Interviewer: Two chains to start from, a target protein and a nanobody.
Target, the DUF6894 domain-containing protein from Sphingomonas gellani: MRCRPMARYFLHLSNSFGFIHDEEGAEAADLSDARTLAVTTIRSLLSDEIKDGRFNLKGKIEIADDRGVQLAVVPFSDAVEVADANARMTMDQPDRPGT
Starting design, the nanobody: QVQLQESGGGLVQAGGSLRLSCTYSGQTSRIAALGWFRQAPGKERETVATIQTRGGETQYADAVKGRFTISRDNAKDTVYLEMNSLKPEDTAVYYCASIYKYSGVLYPKNWGQGTQVTVSS

The predicted pose of the binder on its target:
């Protein structure tokens, strides 16, 4: 198996408070690893927010390459599974990401 | 938690200048950057400028480059936005935020109440 060089991916935050450009980027082996990083990052920030009593799934990470080309989008809702006493809140979604 | 409070907004003629101030306090050790954001009526909130707490590196939205300057006074726990050559399209509520970093991703966690900037033609 050949060792593949790492590539730099940019994970831009977009939420109800606007868009924040990632100027540093992160090294990952491929897009699949960059998606995994996006998912774990979302879980980390949501965990921190829950400690302050906030849980807001309105947001996404946009993964781009070093030329600014968008390669993937990871909504916050894709990083977690939400269950509640009335699951009806989640069943009418093709038109609303997150719950 | 971090508390932030903006001041310095107001009404100004096109071509004029304003300086916004934001004082921040509380548990500030995790703050990776301070930022100014703005929201015009009917539009999404957008990033205007950020300044990193380590190293002081700044970033600006293209629409404000060369006209706005973000700076920080560490002794006063205050971040500023110097706005020059103001245009009617700069009219918005301006928000200060503390920005945290999660695996390199920047997330504005704490927000001030906002200060209105109105630029008349």
């Amino acid at each position: 198996m050949r060792c593949r060089p790492m590539a730099r991916y940019f994970l831009h935050l977009s939420n109800s408070f606007g868009f924040i450009h990632d100027e540093e980027g992160a090294e990952a082996a491929d897009l699949s690893d960059a998606r995994t990083l996006a998912v774990t990052t979302i879980r980390s920030l949501l965990s921190d927010e829950i400690k302050d009593g906030r849980f807001n799934l309105k947001g996404k990470i946009e993964i781009a390459d070093d030329r600014g080309v968008q390669l993937a989008v990871v909504p916050f809702s894709d990083a977690v599974e939400v269950a509640d006493a009335n699951a009806r809140m989640t069943m009418d979604q093709p038109d609303r990401p997150g719950t | 938690q971090v508390q932030l409070q903006e001041s310095g907004g107001g009404l100004v003629q096109a071509g004029g200048s304003l300086r916004l101030s934001c004082t921040y306090s509380g548990q500030t050790s995790r703050i990776a950057a301070l930022g100014w954001f703005r929201q015009a009526p009917g539009k999404e909130r957008e990033t205007v400028a950020t300044i990193q707490t380590r190293g002081g590196e700044t970033q600006y939205a293209d629409a404000v480059k060369g006209r706005f300057t973000i700076s920080r006074d560490n002794a006063k726990d205050t971040v500023y936005l110097e706005m020059n050559s103001l245009k009617p399209e700069d009219t918005a509520v301006y928000y200060c935020a503390s920005i945290y970093k999660y695996s390199g991703v920047l997330y504005p966690k704490n927000w001030g109440q906002g200060t209105q900037v109105t630029v008349s033609s």
Where do they meet?

Designer: Mostly through the nanobody's long CDR3 loop. On the target, the site combines a helix carrying L37, T41, S44, L45, D48, E49 and D52, strand residues such as L11, L13 and A26, and a loop running from S16 to E24. So it offers greasy patches beside a good deal of negative charge. In the starting design, binder Y102 sits against target S44, L45 and D48, while binder Y107 reaches L13, L45 and E49. Binder R30, K101 and K109 form salt bridges with target acids, and framework residues F37, R45, T47 and W111 meet the I20 side of the site. Residues are counted from 1 along each chain, not by an antibody scheme. The structures are models too, and every change in binding discussed here is a computer prediction that nobody has observed in an experiment.

Interviewer: Round one makes three swaps in CDR3: Y100V, Y102T and V105L. What happens?

Designer: Together they are predicted to destabilize the complex, so the starting design remains the current lead. Y100 only grazes target D48, and V100 has no lasting contact. Y102 loses its packing on S44, L45 and D48; T102 has just a hydrogen bond from its own backbone to T41. L105 actually touches more than V105 did, adding H12 and L13 to L11, T41 and I61. The binder also shifts, and R30 loses its salt bridge with D48. The small T102 probably fills the helix patch poorly, but the round cannot separate the three swaps.

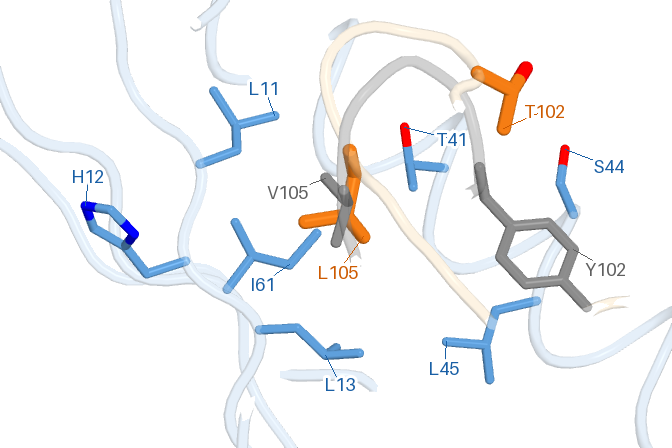
Close-up of V105L and Y102T, with the old side chains in gray, the new ones in orange and target residues L11, H12, L13, T41, S44, L45 and I61 in blue. Dashes in these pictures mark polar contacts in a single prediction; the description keeps to bonds found in a majority of the models.

Interviewer: Round two has one swap, V105W, in the middle of CDR3. How does it do?

Designer: The predicted effect is negative, and V105 stays. Valine nestles against target L11, T41 and I61. Tryptophan keeps L11 and T41 and gains D22, including a hydrogen bond, yet the binder moves. Framework residues F37, R45 and T47 then lose their contacts with I20, F17 and the backbone of F19. A likely reason is size: the bulkier ring may fit only at the framework's expense.

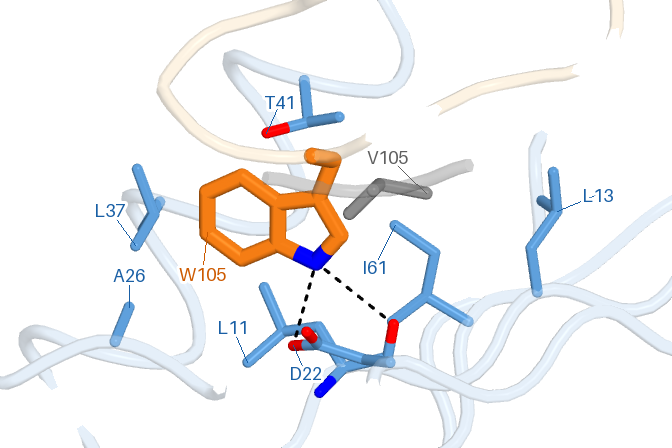
Close-up of V105W with target residues L11, L13, D22, A26, L37, T41 and I61.

Interviewer: Round three takes Y102 alone and makes it Y102F. What does removing one hydroxyl do?

Designer: Predicted affinity falls sharply, so the swap is dropped. Y102 packs on target S44, L45 and D48 and hydrogen-bonds to D48. For F102, the model cannot settle on a reliable placement, so its contacts can't be read. Phenylalanine cannot make that hydrogen bond, which plausibly accounts for part of the loss.

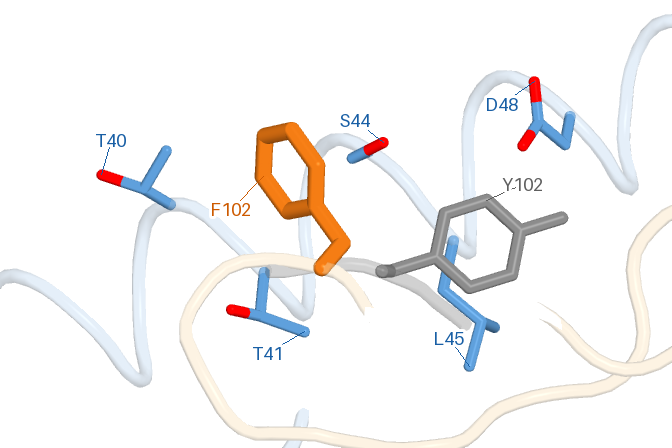
Close-up of Y102F with target residues T40, T41, S44, L45 and D48.

Interviewer: Round four makes the same kind of change further along CDR3: Y107F. Same result?

Designer: No, this one comes out about level with the current lead, and Y107 is kept. Both side chains pack on target L13, L45 and E49; only the tyrosine's hydrogen bond to E49 disappears. The inference is that the ring's packing matters more here than the hydroxyl.

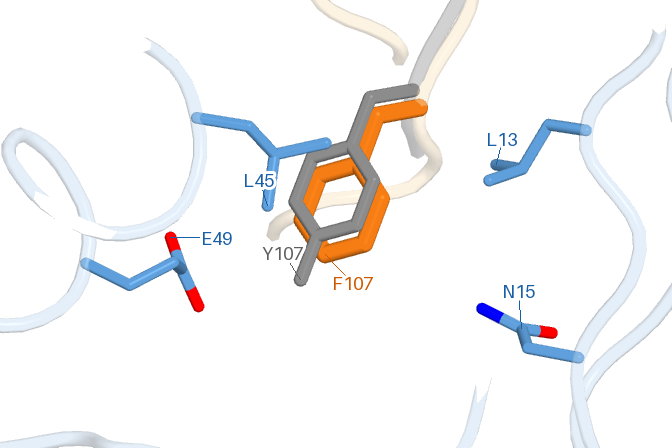
Close-up of Y107F with target residues L13, N15, L45 and E49.

Interviewer: Round five combines E57S in CDR2 with S103Y and K109R in CDR3. Where does that land?

Designer: It outperforms the starting design in silico, and all three swaps carry forward as the current lead. Position 57 has no lasting contact before or after. S103 touches only target T41, whereas Y103 spreads over L37, T40 and T41. K109 bridges D48, E49 and D52; R109 keeps the salt bridges to E49 and D52, packs on D48 and adds a hydrogen bond from its own backbone there. Both sit uncomfortably close to the target's positive R54. The broader tyrosine surface may help, though credit can't be divided among the three.

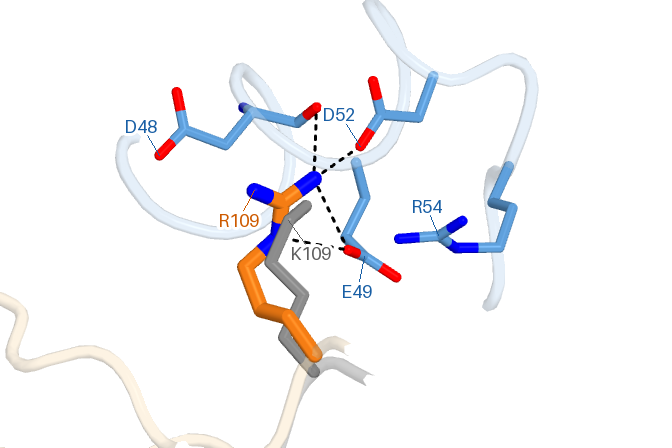
Close-up of K109R with target residues D48, E49, D52 and R54.

Interviewer: Round six changes three CDR3 residues: Y103H, L106W and Y107M. Does the lead hold?

Designer: It does; the trio is predicted to weaken binding, and none of it is kept. H103 still reaches target L37 and T41 but loses T40. L106 rests on I20, while W106 makes only glancing contact with L13, I20, H21 and E24. M107 holds on to L13, L45 and E49 but gives up F17 and F76, which Y107 touches in the current lead. Losing aromatic surface at 107 is one possible cause among three.

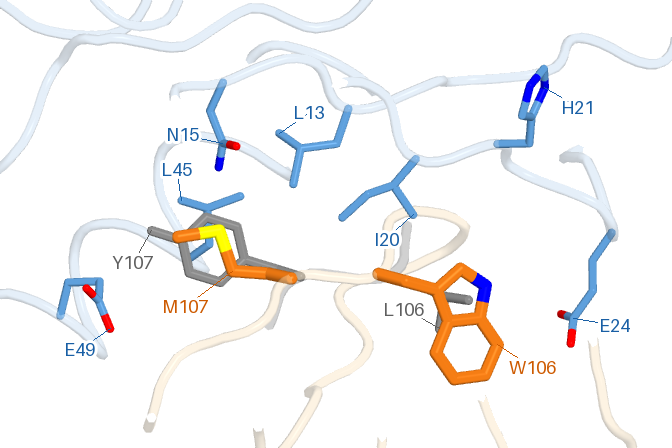
Close-up of Y107M and L106W with target residues L13, N15, I20, H21, E24, L45 and E49.

Interviewer: Round seven pairs two CDR2 swaps, T53V and the binder's own R54K, with G104T in CDR3. What is the verdict?

Designer: The modelled interaction gets stronger, and the three swaps join the current lead. Neither CDR2 position has a steady contact, old or new. G104 merely brushes target D22, while T104 hydrogen-bonds to D22 and packs on E24. Nearby, binder Q52 and S57 pick up hydrogen bonds to E23, and Q59 gains one to the backbone of H21. Threonine brings a polar side chain that glycine lacks, a plausible contribution, but the swaps aren't tested separately.

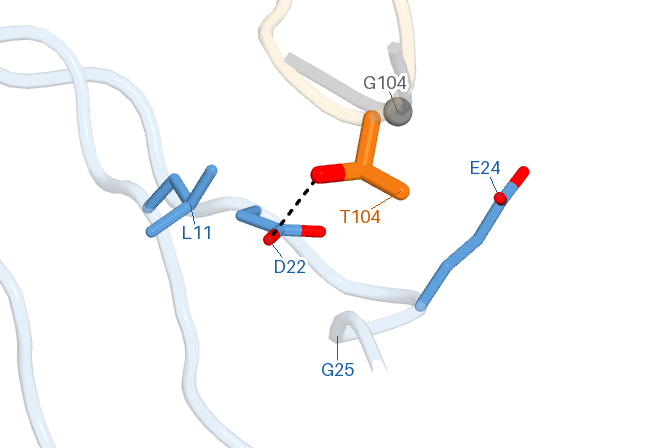
Close-up of G104T with target residues L11, D22, E24 and G25.

Interviewer: Round eight is a subtle one at the start of CDR3: I99L. Does it register?

Designer: Yes, predicted affinity rises again, and L99 enters the current lead. The contacts don't explain why. I99 has no steady partner, and L99 just grazes target I20. Meanwhile Q52 loses its hydrogen bond to E23, Y107 loses one to E49, and L106 no longer packs on I20.

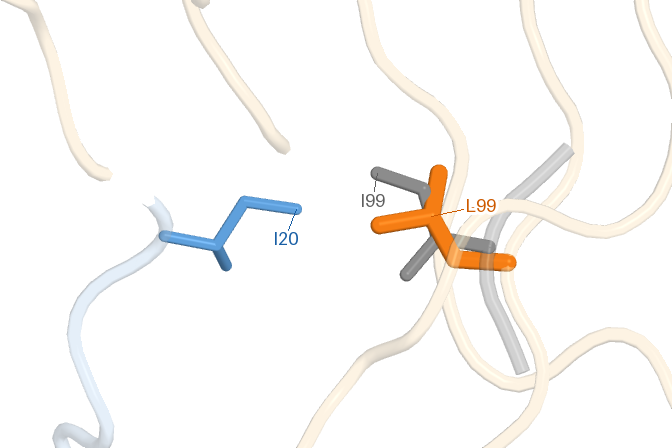
Close-up of I99L with target residue I20.

Interviewer: Round nine puts Y102F, Y103D and L106S together. How do they fare?

Designer: Far below the current lead by prediction, so all three are rejected. F102 is placed clearly this time: it keeps the packing on target S44, L45 and D48 but not the hydrogen bond to D48. Y103 lies on A26 and L37, and D103 retains only L37. Position 106 has slight contact with L13 and I20 either way. A charged aspartate seems a poor match for greasy A26 and L37, though the lost hydrogen bond at 102 could matter as much.

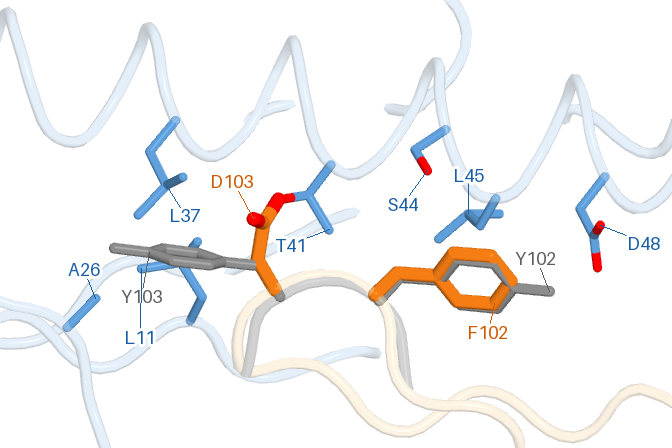
Close-up of Y102F and Y103D with target residues L11, A26, L37, T41, S44, L45 and D48.

Interviewer: Round ten tests a bigger ring by itself, Y102W. Does size help?

Designer: Not in the prediction: the swap underperforms in silico, and Y102 stays. What's instructive is that W102 keeps everything listed for Y102, both the packing on target S44, L45 and D48 and the hydrogen bond to D48. Elsewhere, L106 regains I20, while R109 loses its backbone hydrogen bond to the target's R54. Tryptophan's extra bulk may cost something, but the contacts alone don't show what.

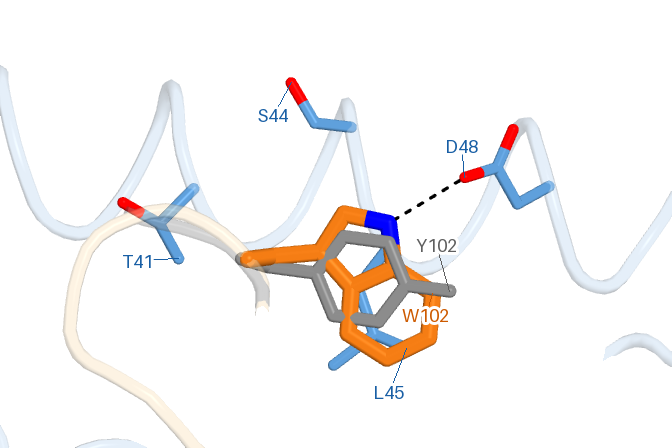
Close-up of Y102W with target residues T41, S44, L45 and D48.

Interviewer: Round eleven shrinks three CDR3 side chains: Y102N, V105G and L106A. The effect?

Designer: A large predicted loss, and the current lead is untouched. Y102 and V105 both have solid contacts, V105 on target L11, L13 and T41, while L106 only skims L13 and I20. None of the three replacements gets a trustworthy placement, so there are no new contacts to compare. Less side chain to cover the greasy surface is a reasonable explanation, shared among the swaps.

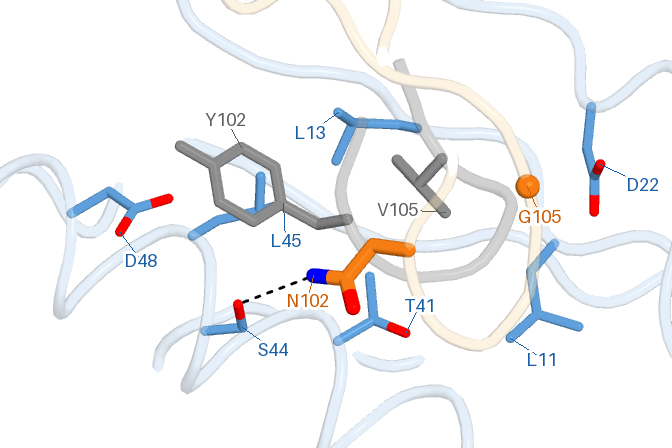
Close-up of Y102N and V105G with target residues L11, L13, D22, T41, S44, L45 and D48.

Interviewer: Round twelve isolates the end of CDR3 with R109I. What does losing the charge do?

Designer: It is predicted to destabilize the complex, so R109 remains. The arginine has salt bridges with target D48, E49 and D52. I109 keeps only the hydrogen bond from its backbone to the target's R54. Binder Q52, Q59 and Y107 gain contacts with E23 or E49, but evidently not enough to compensate. An uncharged side chain cannot answer three acids, even if it also escapes the repulsion from R54.

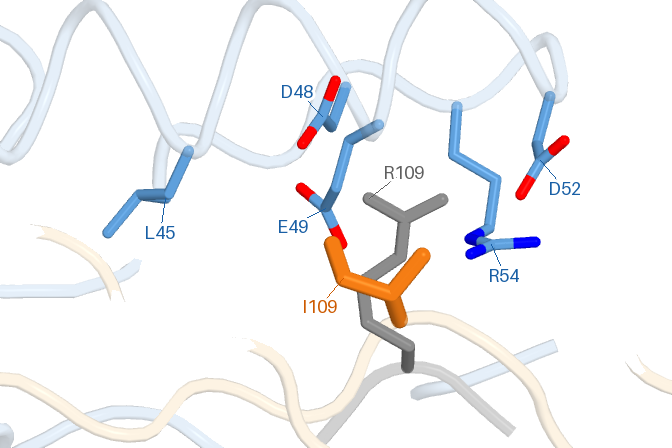
Close-up of R109I with target residues L45, D48, E49, D52 and R54.

Interviewer: Round thirteen is Y103K, alone. Could a positive charge work there?

Designer: The prediction says no, by a wide margin, and Y103 is retained. Y103 packs on target A26 and L37; K103 keeps L37 but loses A26 and finds no acidic partner. Q59 also shifts its packing from H21 to E23. A charged, non-aromatic chain probably suits this greasy spot badly.

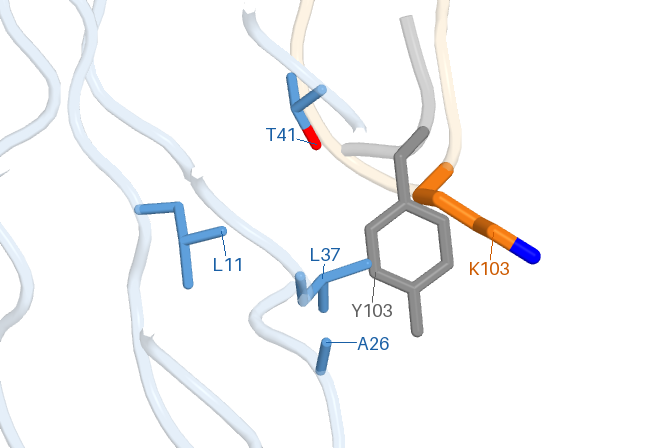
Close-up of Y103K with target residues L11, A26, L37 and T41.

Interviewer: Round fourteen swaps three at once: Y102L, T104V and Y107N. What comes out?

Designer: The modelled interaction gets much weaker, and the current lead stands. L102 keeps target S44 and L45 but loses D48 altogether. V104 trades its partners D22 and E24 for L11. N107 holds only L45, where Y107 also covers L13, E49 and F76. R30's salt bridge with D48 and F37's packing on I20 vanish as well. Lost polar and aromatic contacts fit the drop, without showing which swap weighs most.

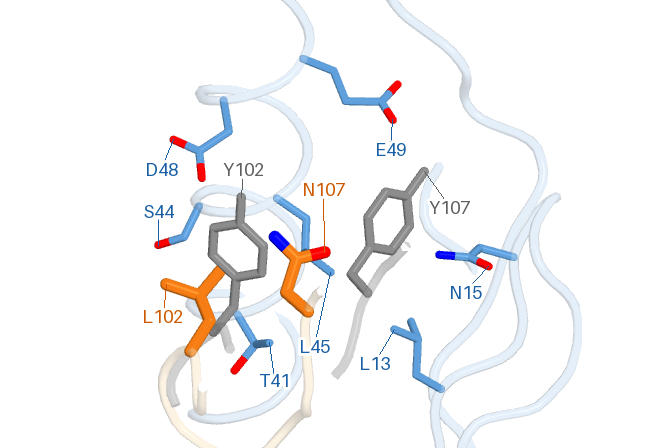
Close-up of Y107N and Y102L with target residues L13, N15, T41, S44, L45, D48 and E49.

Interviewer: Round fifteen goes back to 107 by itself, with Y107Q. Is a polar side chain enough?

Designer: Apparently not, since predicted affinity falls and Y107 stays put. Q107 makes a hydrogen bond to target E49 and still packs on L13 and L45, but loses F76. That agrees with the phenylalanine result: at this position, the aromatic ring seems worth more than a hydrogen bond.

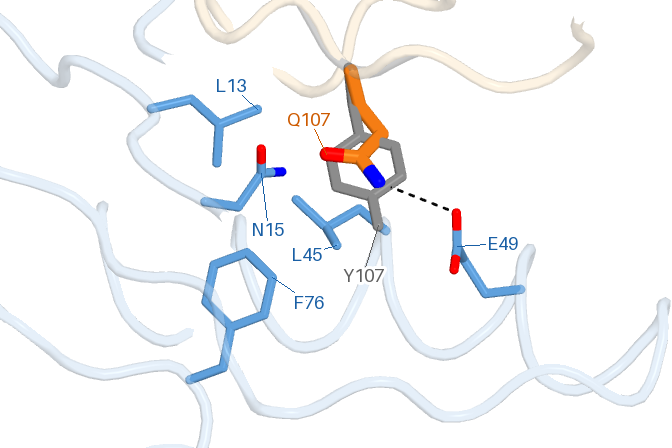
Close-up of Y107Q with target residues L13, N15, L45, E49 and F76.

Interviewer: Round sixteen joins R30Y in CDR1 to Y102N and V105W in CDR3. And the outcome?

Designer: Strongly negative in the prediction; nothing is carried forward. Y30 has no steady contact, so R30's salt bridge with target D48 is gone. N102 hydrogen-bonds to S44 and packs on L45, but misses D48. W105 touches far more than V105, including I20, D22 and I61, while F37, T47 and Q59 lose contacts around I20, F19 and H21. Extra contact at 105 doesn't rescue the combination, and losing a positive charge opposite D48 may be part of the cost.

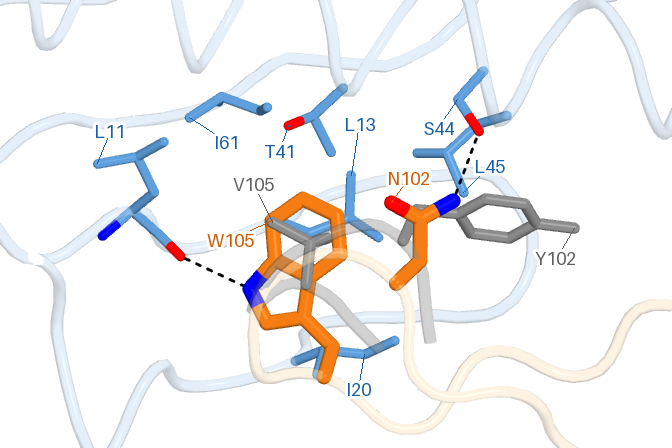
Close-up of V105W and Y102N with target residues L11, L13, I20, T41, S44, L45 and I61.

Interviewer: Round seventeen offers L99F, Y102W and Y107G. Where does it rank?

Designer: Well below the current lead by prediction, so it goes no further. The model gives no dependable position for any of the new side chains, so only the old contacts are informative: L99's light touch on target I20, Y102's hold on S44, L45 and D48, and Y107's packing on L13, L45, E49 and F76. Glycine has no side chain to replace that last set, a likely but unisolated part of the loss.

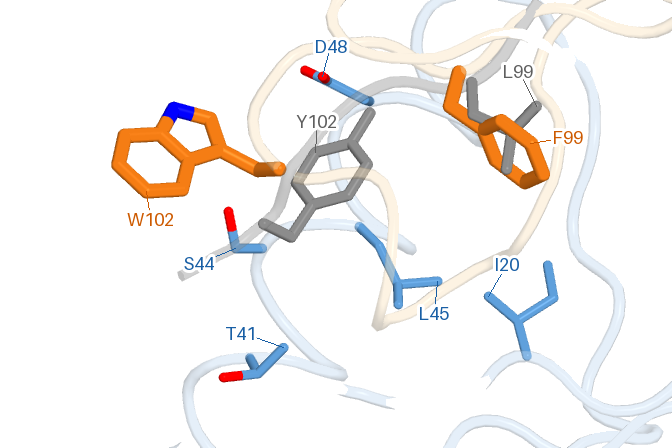
Close-up of Y102W and L99F, laid onto the earlier design's pose, with target residues I20, T41, S44, L45 and D48.

Interviewer: Round eighteen has R30P, T104S and Y107T. How does that compare?

Designer: Much worse in the prediction, and all three are set aside. P30 makes no lasting contact, ending the salt bridge with target D48. S104 keeps the hydrogen bond to D22 but packs on G25 instead of E24. T107 just grazes L13 and L45, and R109 loses its salt bridge with E49. Lost charge and lost aromatic surface both fit, but they can't be told apart here.

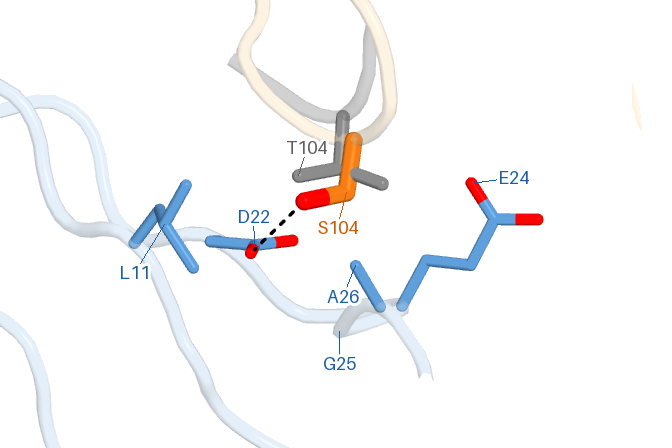
Close-up of T104S with target residues L11, D22, E24, G25 and A26.

Interviewer: That was the last round. Which design finishes on top?

Designer: The one from round eight, with E57S, S103Y, K109R, T53V, R54K, G104T and I99L all in place. It is predicted to bind far better than the starting design.
Final design: QVQLQESGGGLVQAGGSLRLSCTYSGQTSRIAALGWFRQAPGKERETVATIQVKGGSTQYADAVKGRFTISRDNAKDTVYLEMNSLKPEDTAVYYCASLYKYYTVLYPRNWGQGTQVTVSS

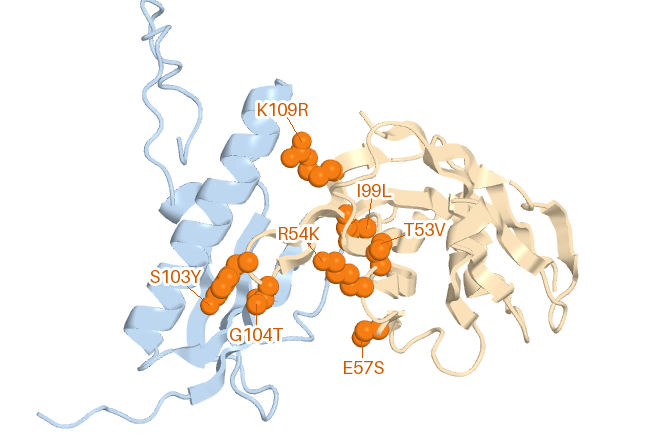
The whole final complex, with the target in pale blue, the binder in pale orange and the side chains that differ from the start as orange spheres.

Interviewer: So what does this target want from a binder?

Designer: The predictions favor tyrosine at 102, against S44, L45 and D48. Phenylalanine and tryptophan each do worse there alone, so neither the ring nor the hydrogen bond is sufficient. At 107 they favor an aromatic ring over L13, L45 and F76: phenylalanine matches tyrosine, and glutamine falls short.

At 103, tyrosine suits A26 and L37, and lysine is a clear thing to avoid; histidine and aspartate appear only in losing combinations. At 109, a positive charge facing D48, E49 and D52 is favored over isoleucine, while arginine's edge over lysine is unproven. R30 likely helps against D48, though it is lost only alongside other swaps.

Valine at 105 is the best choice tried; tryptophan alone does worse despite new contacts, so more contact isn't automatically better. Threonine at 104, near D22 and E24, looks promising but is never isolated. Leucine at 99 is favored for reasons the contacts don't reveal, and position 106 remains unresolved.